An aspartate in a surface loop, within reach of a nanobody's CDR2, marks this site on a bacterial methylated-DNA--protein-cysteine methyltransferase. All structures and binding outcomes here come from computation, not measurement.

Target sequence: MTAMLRLTFACPLGDLLLIATDTHLTGAFFTGQKTIPANAHQLRTGADAALLLEAQAQFEAYFAGRLQVFDLPMAPAGTPFQHDVWRQLCAIPFGERCTYGQITARLGLAREHARAVGTAVGRNPISIAIPCHRVVGADGSLTGYAGGLPRKAALLRLEGHPAQVGARLPMPADPRQAALALAPA

Starting nanobody: QVQLQESGGGLVQAGGSLRLSCAASGRTISNYAMGWFRQAPGKEREFVATITARGGKAYYTDSVKGRFTISRDNAKNTVYLQMNSLKPDDTAVYYCAADALGLGWRGHEGGSDYWGQGTQVTVSS

The predicted pose of the binder on its target:
Amino acid sequence: MTAMLRLTFACPLGDLLLIATDTHLTGAFFTGQKTIPANAHQLRTGADAALLLEAQAQFEAYFAGRLQVFDLPMAPAGTPFQHDVWRQLCAIPFGERCTYGQITARLGLAREHARAVGTAVGRNPISIAIPCHRVVGADGSLTGYAGGLPRKAALLRLEGHPAQVGARLPMPADPRQAALALAPA
Amino acid sequence: QVQLQESGGGLVQAGGSLRLSCAASGRTISNYAMGWFRQAPGKEREFVATITARGGKAYYTDSVKGRFTISRDNAKNTVYLQMNSLKPDDTAVYYCAADALGLGWRGHEGGSDYWGQGTQVTVSS
Repeated sequence: MTAMLRLTFACPLGDLLLIATDTHLTGAFFTGQKTIPANAHQLRTGADAALLLEAQAQFEAYFAGRLQVFDLPMAPAGTPFQHDVWRQLCAIPFGERCTYGQITARLGLAREHARAVGTAVGRNPISIAIPCHRVVGADGSLTGYAGGLPRKAALLRLEGHPAQVGARLPMPADPRQAALALAPA
Repeated sequence: QVQLQESGGGLVQAGGSLRLSCAASGRTISNYAMGWFRQAPGKEREFVATITARGGKAYYTDSVKGRFTISRDNAKNTVYLQMNSLKPDDTAVYYCAADALGLGWRGHEGGSDYWGQGTQVTVSS
């Protein structure tokens, strides 16, 4: 049984709770997130744990605009399906976004699985570093976020999108459809 | 596809040293998190060490801290595990692992995209 430690620090979007073993980050949660593990407050603080301090520094650099790609050993607890979904989220670059349907298709799944994919996206235990905030509806709606839509919008704005709660993001045209003028019969 | 091949295992007396190598082919490892796991007879495979993809920061399980050093040489497409002050309890098959997305060094099913075939390390008392 690997002991877990916690560290909480202030960021521009409120306090962020980090949870790690001695070797891997397992959680990052905003204050008040429903997905915070029930026993999180009972964990020992790891205020001098090297991994937690490194994770804090990378999150601080992200909010300061100095970091776009997190470089942390991560081990989010979840089912094999959840891990498959979260791995696809990690492939979405800073400043880009995907729809739930695009994630579903990248997993090789039929479109009727998109609701299950969305549920797994919402269960992401490592906010920002597994970038579930980069997943939006096909119509550009923000849909939902475990840390709340104001935080999702703020994260997307930090990444260069014109995101607002209650508004739709512009969605790029499908490149395959845009090539119709040159397509052979 | 990344293919991983470990080498450098063998028999060594307690207190001795070995250096394991993991040569990668198929793709460069410069953007992969790399790690070492080990499995002793009758035990589950356990995490030993990882080195992150970009910053090259290393993390170790408690039982090897101060004795083992993971490093990478991206130009040679190779990861190393320098093992010093070896103990009989270090006896195991050592596996190299790679993960393109930084997830899964610990997790539900070993948690890595690619695994080597393993190299035996035996530490005699």

Numbering runs sequentially along each chain and follows no antibody scheme. The aspartate is target D71, which initially hydrogen-bonds to binder T52 and to the backbone of A53, R54 and G55. CDR3 lies against the target loop bearing M74 and P76 and the helix bearing H83, R87 and C90. Each candidate is made from and compared with the template, the best design so far.

## Candidate 1: A53->G

The A53->G variant is predicted to associate with the target less readily than the template does. In CDR2, A53 makes a backbone hydrogen bond to target D71, whereas glycine only grazes that residue. Removing the methyl group may leave the backbone too flexible to hold the bond.

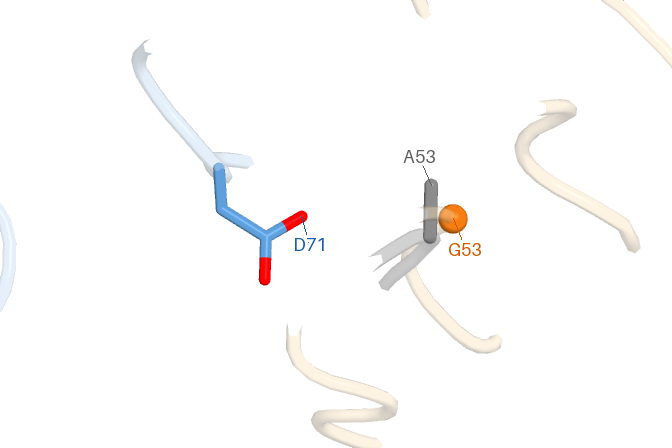
A53->G beside target D71, with the old side chain gray, the new one orange and target residues blue. Each close-up shows one of several predicted models, with close polar atoms joined by dashes; the discussion ignores those that don't recur across predictions.

## Candidate 2: T52->N

One would expect the T52->N variant to bind far more weakly than the template. Threonine hydrogen-bonds to target D71, but asparagine yields no reliable model of the complex. Although also polar, its amide probably has the wrong reach and shape for this CDR2 position.

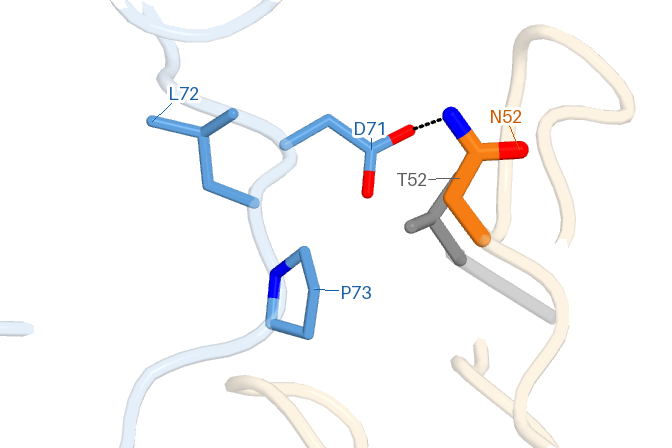
T52->N with target D71, L72 and P73.

## Candidate 3: L103->F

In silico, L103->F should lower affinity. The CDR3 leucine rests on target P76, while phenylalanine only brushes M74, and binder H108 loses contact with target P80. The rigid ring seems harder to accommodate than a branched aliphatic chain.

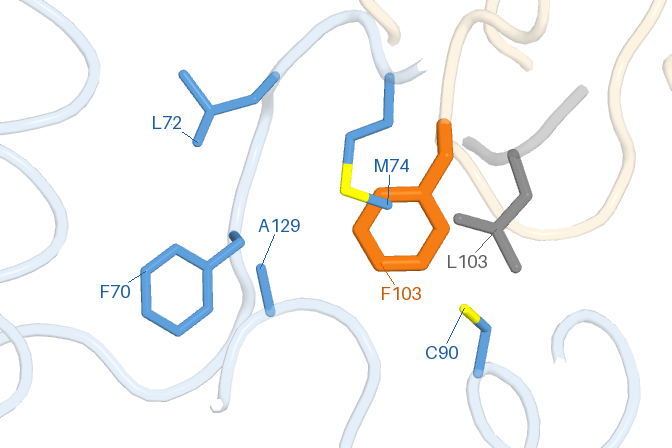
L103->F near target M74 and C90, with the old binder superimposed on the new pose.

## Candidate 4: Y59->L

With Y59->L, the modelled complex forms less readily. The CDR2 tyrosine lies against target L51 and P73, whereas leucine meets T23 in a shifted pose. Framework F47 comes away from target T23 and H24, and binder R54 from target V69, suggesting that the broad ring helps set the nanobody's orientation.

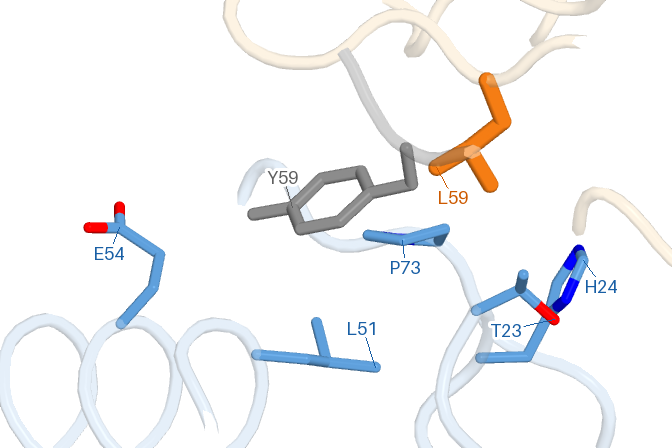
Y59->L among target T23, H24, L51, E54 and P73.

## Candidate 5: T52->I

The T52->I variant is expected to bind far more weakly than the template, and its placement on the target is uncertain. Isoleucine keeps threonine's branching but is larger and lacks the hydroxyl that bonds to target D71. Taken with the asparagine result, this suggests a need for both small size and polarity.

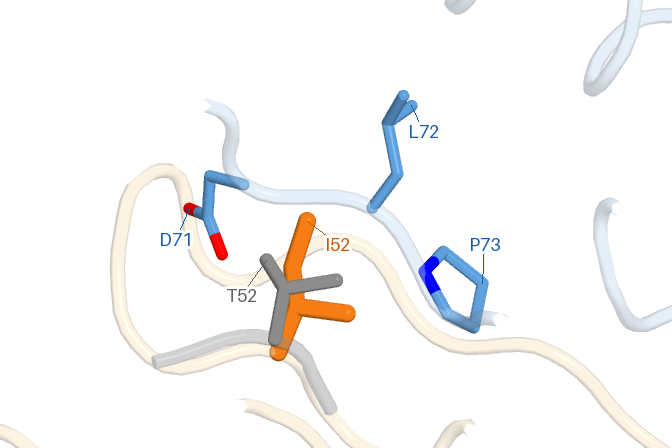
T52->I with target D71, L72 and P73.

## Candidate 6: G55->P

G55->P should sharply lower computed affinity. Glycine makes a backbone hydrogen bond to target D71, while proline gives no dependable pose. Proline has no amide hydrogen to donate and restricts the backbone, either of which could disrupt the CDR2 turn.

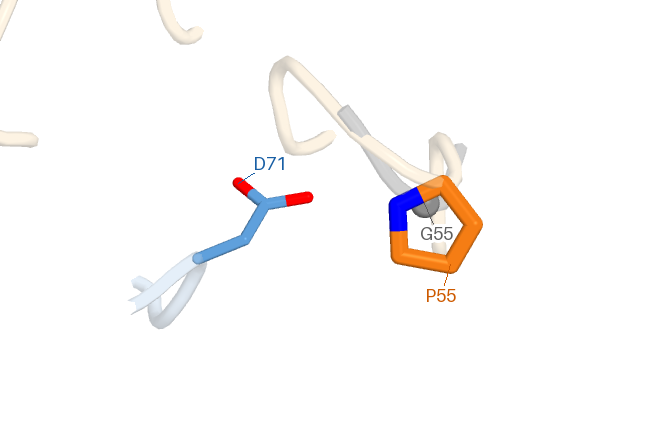
G55->P beside target D71.

## Candidate 7: D99->W

The D99->W variant is predicted to associate far less readily than the template. The CDR3 aspartate forms a salt bridge with target R87, whereas tryptophan scarcely reaches H24. The pose moves, bringing binder W105 onto target H83 and taking binder H108 off P80. Lost charge and added bulk may both contribute.

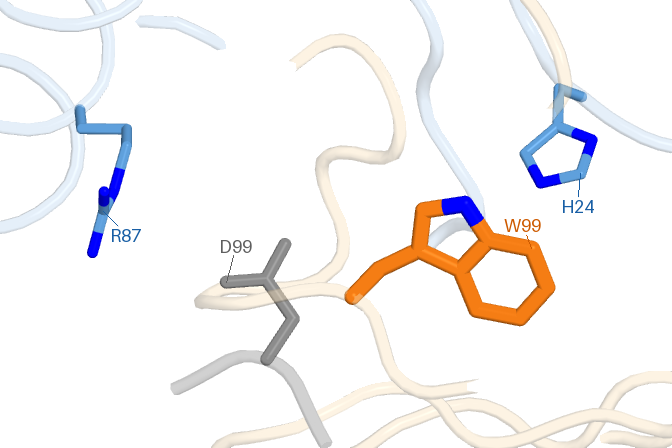
D99->W with target H24 and R87.

## Candidate 8: L103->F and R106->A

With L103->F and R106->A together, one would expect binding about as tight as the template's. Position 103 trades target P76 for M74 and C90, position 106 gives up a marginal contact with A75, and binder H108 again leaves P80. Since L103->F alone is unfavorable, shortening residue 106 appears to compensate, perhaps by letting the ring settle. The template is retained.

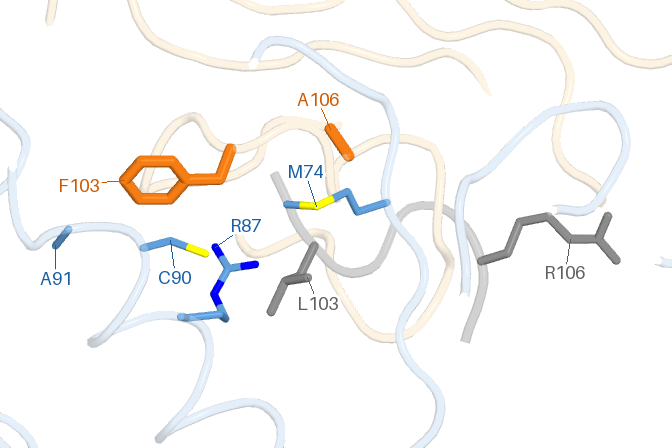
L103->F and R106->A with target M74, R87, C90 and A91, the old binder overlaid on the new pose.

## Candidate 9: A53->K and W105->L

In silico, A53->K with W105->L should raise affinity. Lysine preserves the backbone hydrogen bond to target D71 and brings positive charge near it. In CDR3, W105 hardly touches target M74, and leucine is equally marginal at A75. Binder L101 gains packing on target I130, while H108 loses P80. Neither change is tested alone, so the gain belongs to the pair, and both enter the template.

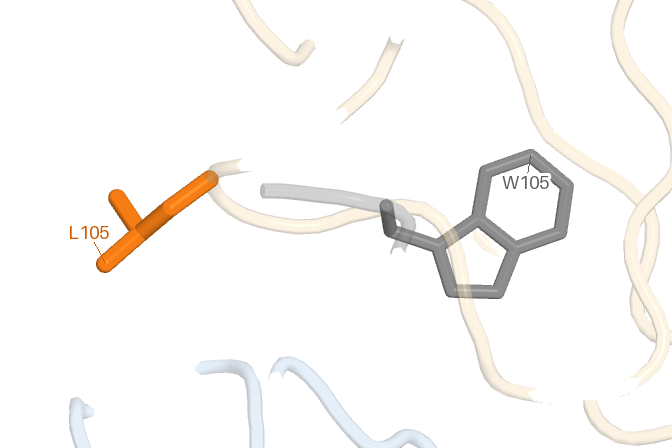
W105->L with the old binder overlaid on the new pose and no target residue near enough to draw.

## Candidate 10: R106->Y

The R106->Y variant associates less readily in the model than the new template. The CDR3 arginine has no persistent partner, while tyrosine lies against target H83. Binder L101 exchanges target I130 for C90, G102 forms a backbone hydrogen bond with M74, and L103 reaches P76. These mostly added contacts do not explain the decline.

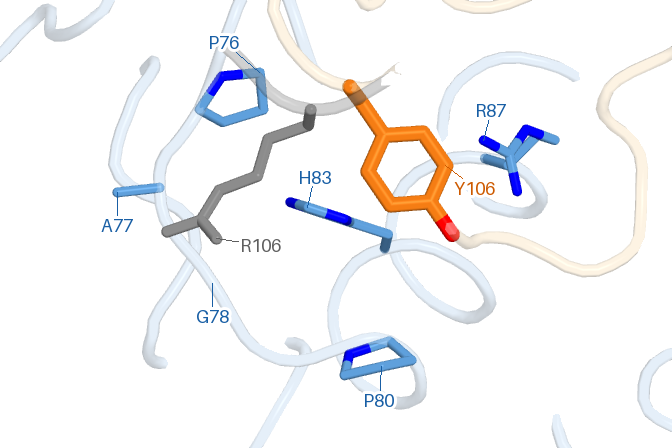
R106->Y near target P76, P80, H83 and R87.

## Candidate 11: L103->F and S112->V

Combining L103->F with S112->V is expected to weaken binding greatly. In the template, L103 only skims target H24 and M74, and S112 skims R87. The variant has no trustworthy pose, so the cost cannot be divided between these CDR3 changes.

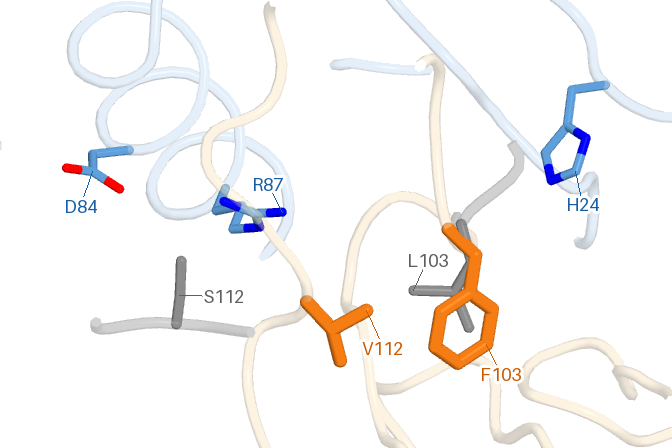
L103->F and S112->V with target H24, D84 and R87.

## Candidate 12: L103->I

L103->I should raise computed affinity. Where leucine makes glancing contact with target H24 and M74, isoleucine forms a backbone hydrogen bond to H24. Because the bond uses the main chain, branching nearer the backbone may help by shaping CDR3. This change is carried forward.

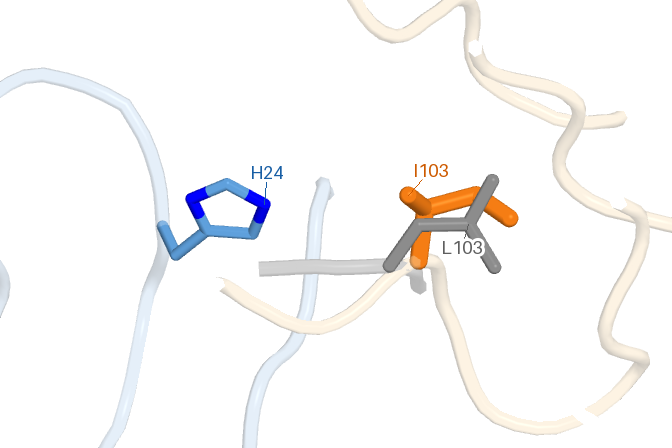
L103->I beside target H24.

## Candidate 13: G104->L

The G104->L variant is predicted to associate far less readily than the template. Glycine lightly touches target H24 and A75, while leucine makes a backbone hydrogen bond to H24 in a displaced pose. Binder L101 moves from target P76 and H83 to C90, L105 reaches H83, and T52 leaves P73. CDR3 may need glycine's compactness or backbone freedom here.

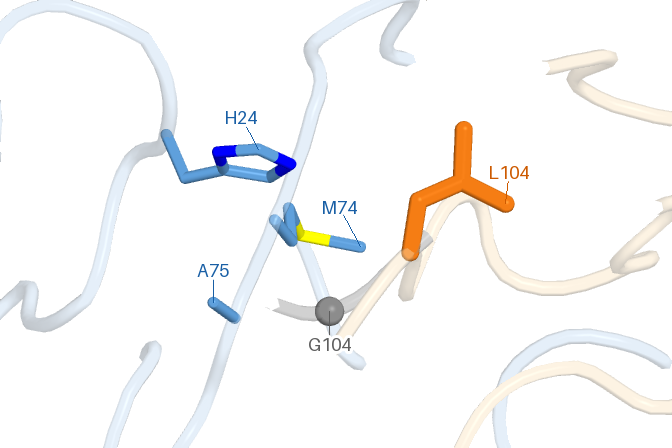
G104->L with target H24, M74 and A75.

## Candidate 14: L105->F

One would expect the L105->F variant to bind more weakly than the template. Leucine now sits against target H24, whereas phenylalanine lies on A75 and P76, and binder D113 loses its salt bridge with target R87. The ring's new packing apparently does not repay these losses.

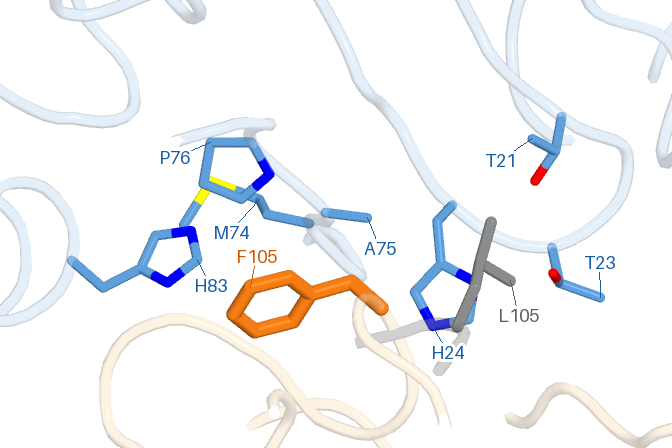
L105->F near target H24, A75 and P76.

## Candidate 15: R27->A and R54->W

In silico, R27->A with R54->W should lower affinity substantially. The CDR1 change removes only a faint contact with target P184. Tryptophan keeps R54's packing on target V69 and D71 and its backbone hydrogen bond, but binder L101 loses P76 and L105 loses H24. Removing positive charge near D71 could matter, although neither change is isolated.

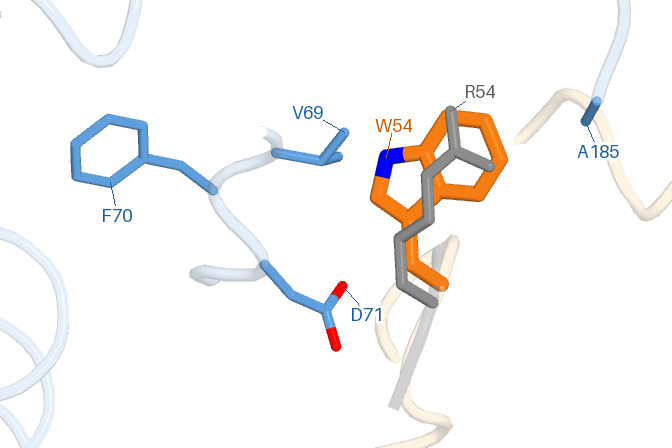
R54->W with target V69, F70, D71 and A185.

## Candidate 16: A100->R

With A100->R, the complex is predicted to form more readily. The CDR3 alanine grazes target C90, and arginine has no stable target contact, but the pose shifts. Binder T50 now packs on target P73, K53 on D71 and L101 on C90, while T52 loses its hydrogen bond to D71 and its packing on L72 and P73. The benefit is probably indirect, through reseating of the loops. This variant becomes the template.

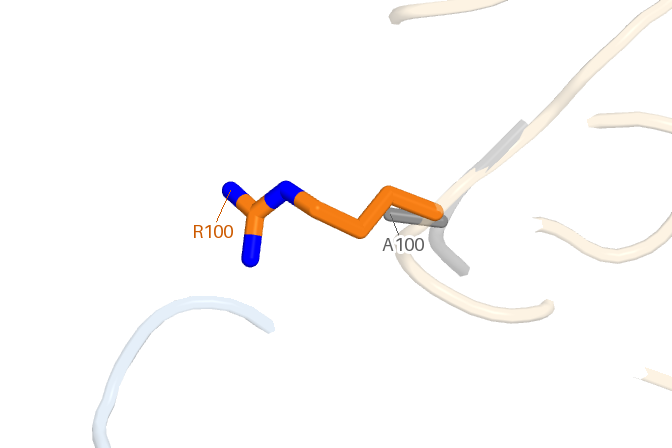
A100->R with the old binder superimposed on the new pose and no target residue close enough to show.

## Candidate 17: G55->R and I103->F

The variant carrying G55->R and I103->F is expected to bind far more weakly than the template. Arginine keeps the backbone hydrogen bond to target D71, packs on E54, Q58 and D71, and adds a salt bridge with E54. However, I103 now nestles among target M74, P76, W86, R87, C90 and I130, whereas phenylalanine only brushes H24 and M74. Binder T50 also leaves P73. Emptying this pocket plausibly outweighs the salt bridge, though the arginine may carry its own cost.

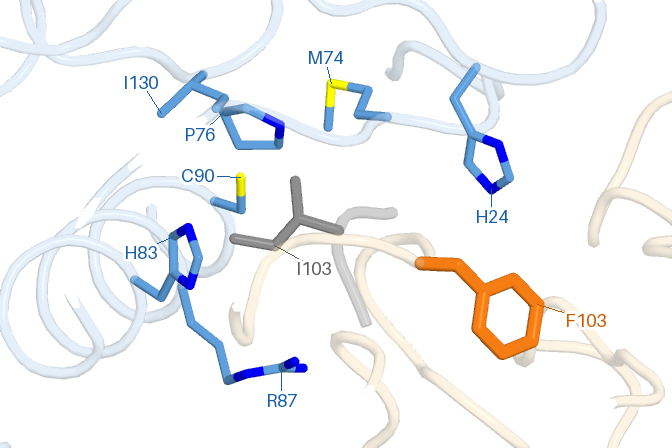
I103->F with target H24, M74, P76, H83, R87, C90 and I130.

## The resulting design

The best design is candidate 16, which carries A53->K, A100->R, L103->I and W105->L. Its interface is confidently modelled, and its predicted binding is far stronger than that of the starting nanobody.

Final sequence: QVQLQESGGGLVQAGGSLRLSCAASGRTISNYAMGWFRQAPGKEREFVATITKRGGKAYYTDSVKGRFTISRDNAKNTVYLQMNSLKPDDTAVYYCAADRLGIGLRGHEGGSDYWGQGTQVTVSS

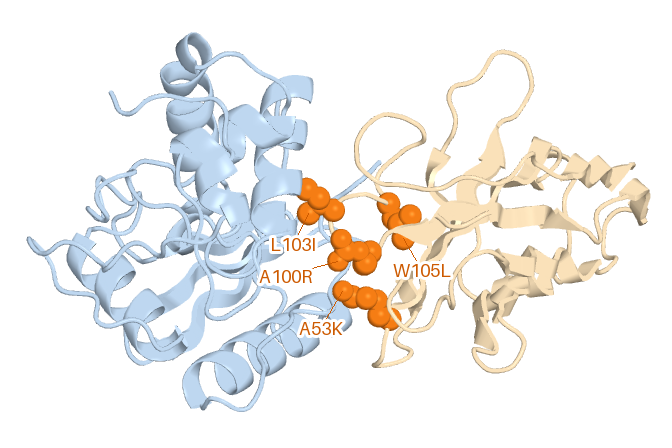
The whole final complex, with the target pale blue, the binder pale orange and side chains that differ from the start as orange spheres.

## What the target favors

The predictions favor a CDR2 turn that presents the backbone of K53, R54 and G55 to target D71. Threonine at binder position 52 is preferred over asparagine or isoleucine, even though it ends up packing on D71 without a hydrogen bond. Glycine at 53 and proline at 55 are disfavored. Alongside, aromatic Y59 covers target T23, L51 and P73, framework F47 rests on T23 and H24, and framework K65 pairs with D22.

In CDR3, the models favor branched aliphatic side chains, with I103 in the largely hydrophobic pocket around target M74, W86 and I130, and L101 against R87, C90 and A91. Binder G102 and L105 make backbone hydrogen bonds to target M74 and H24, respectively, and R106 hydrogen-bonds to H83. Arginine at 100 appears to help without a lasting contact of its own, and glycine is preferred over leucine at 104. The predictions argue against introducing aromatic rings at 99, 103, 105 or 106, and against trusting a new contact that comes at the expense of packing elsewhere.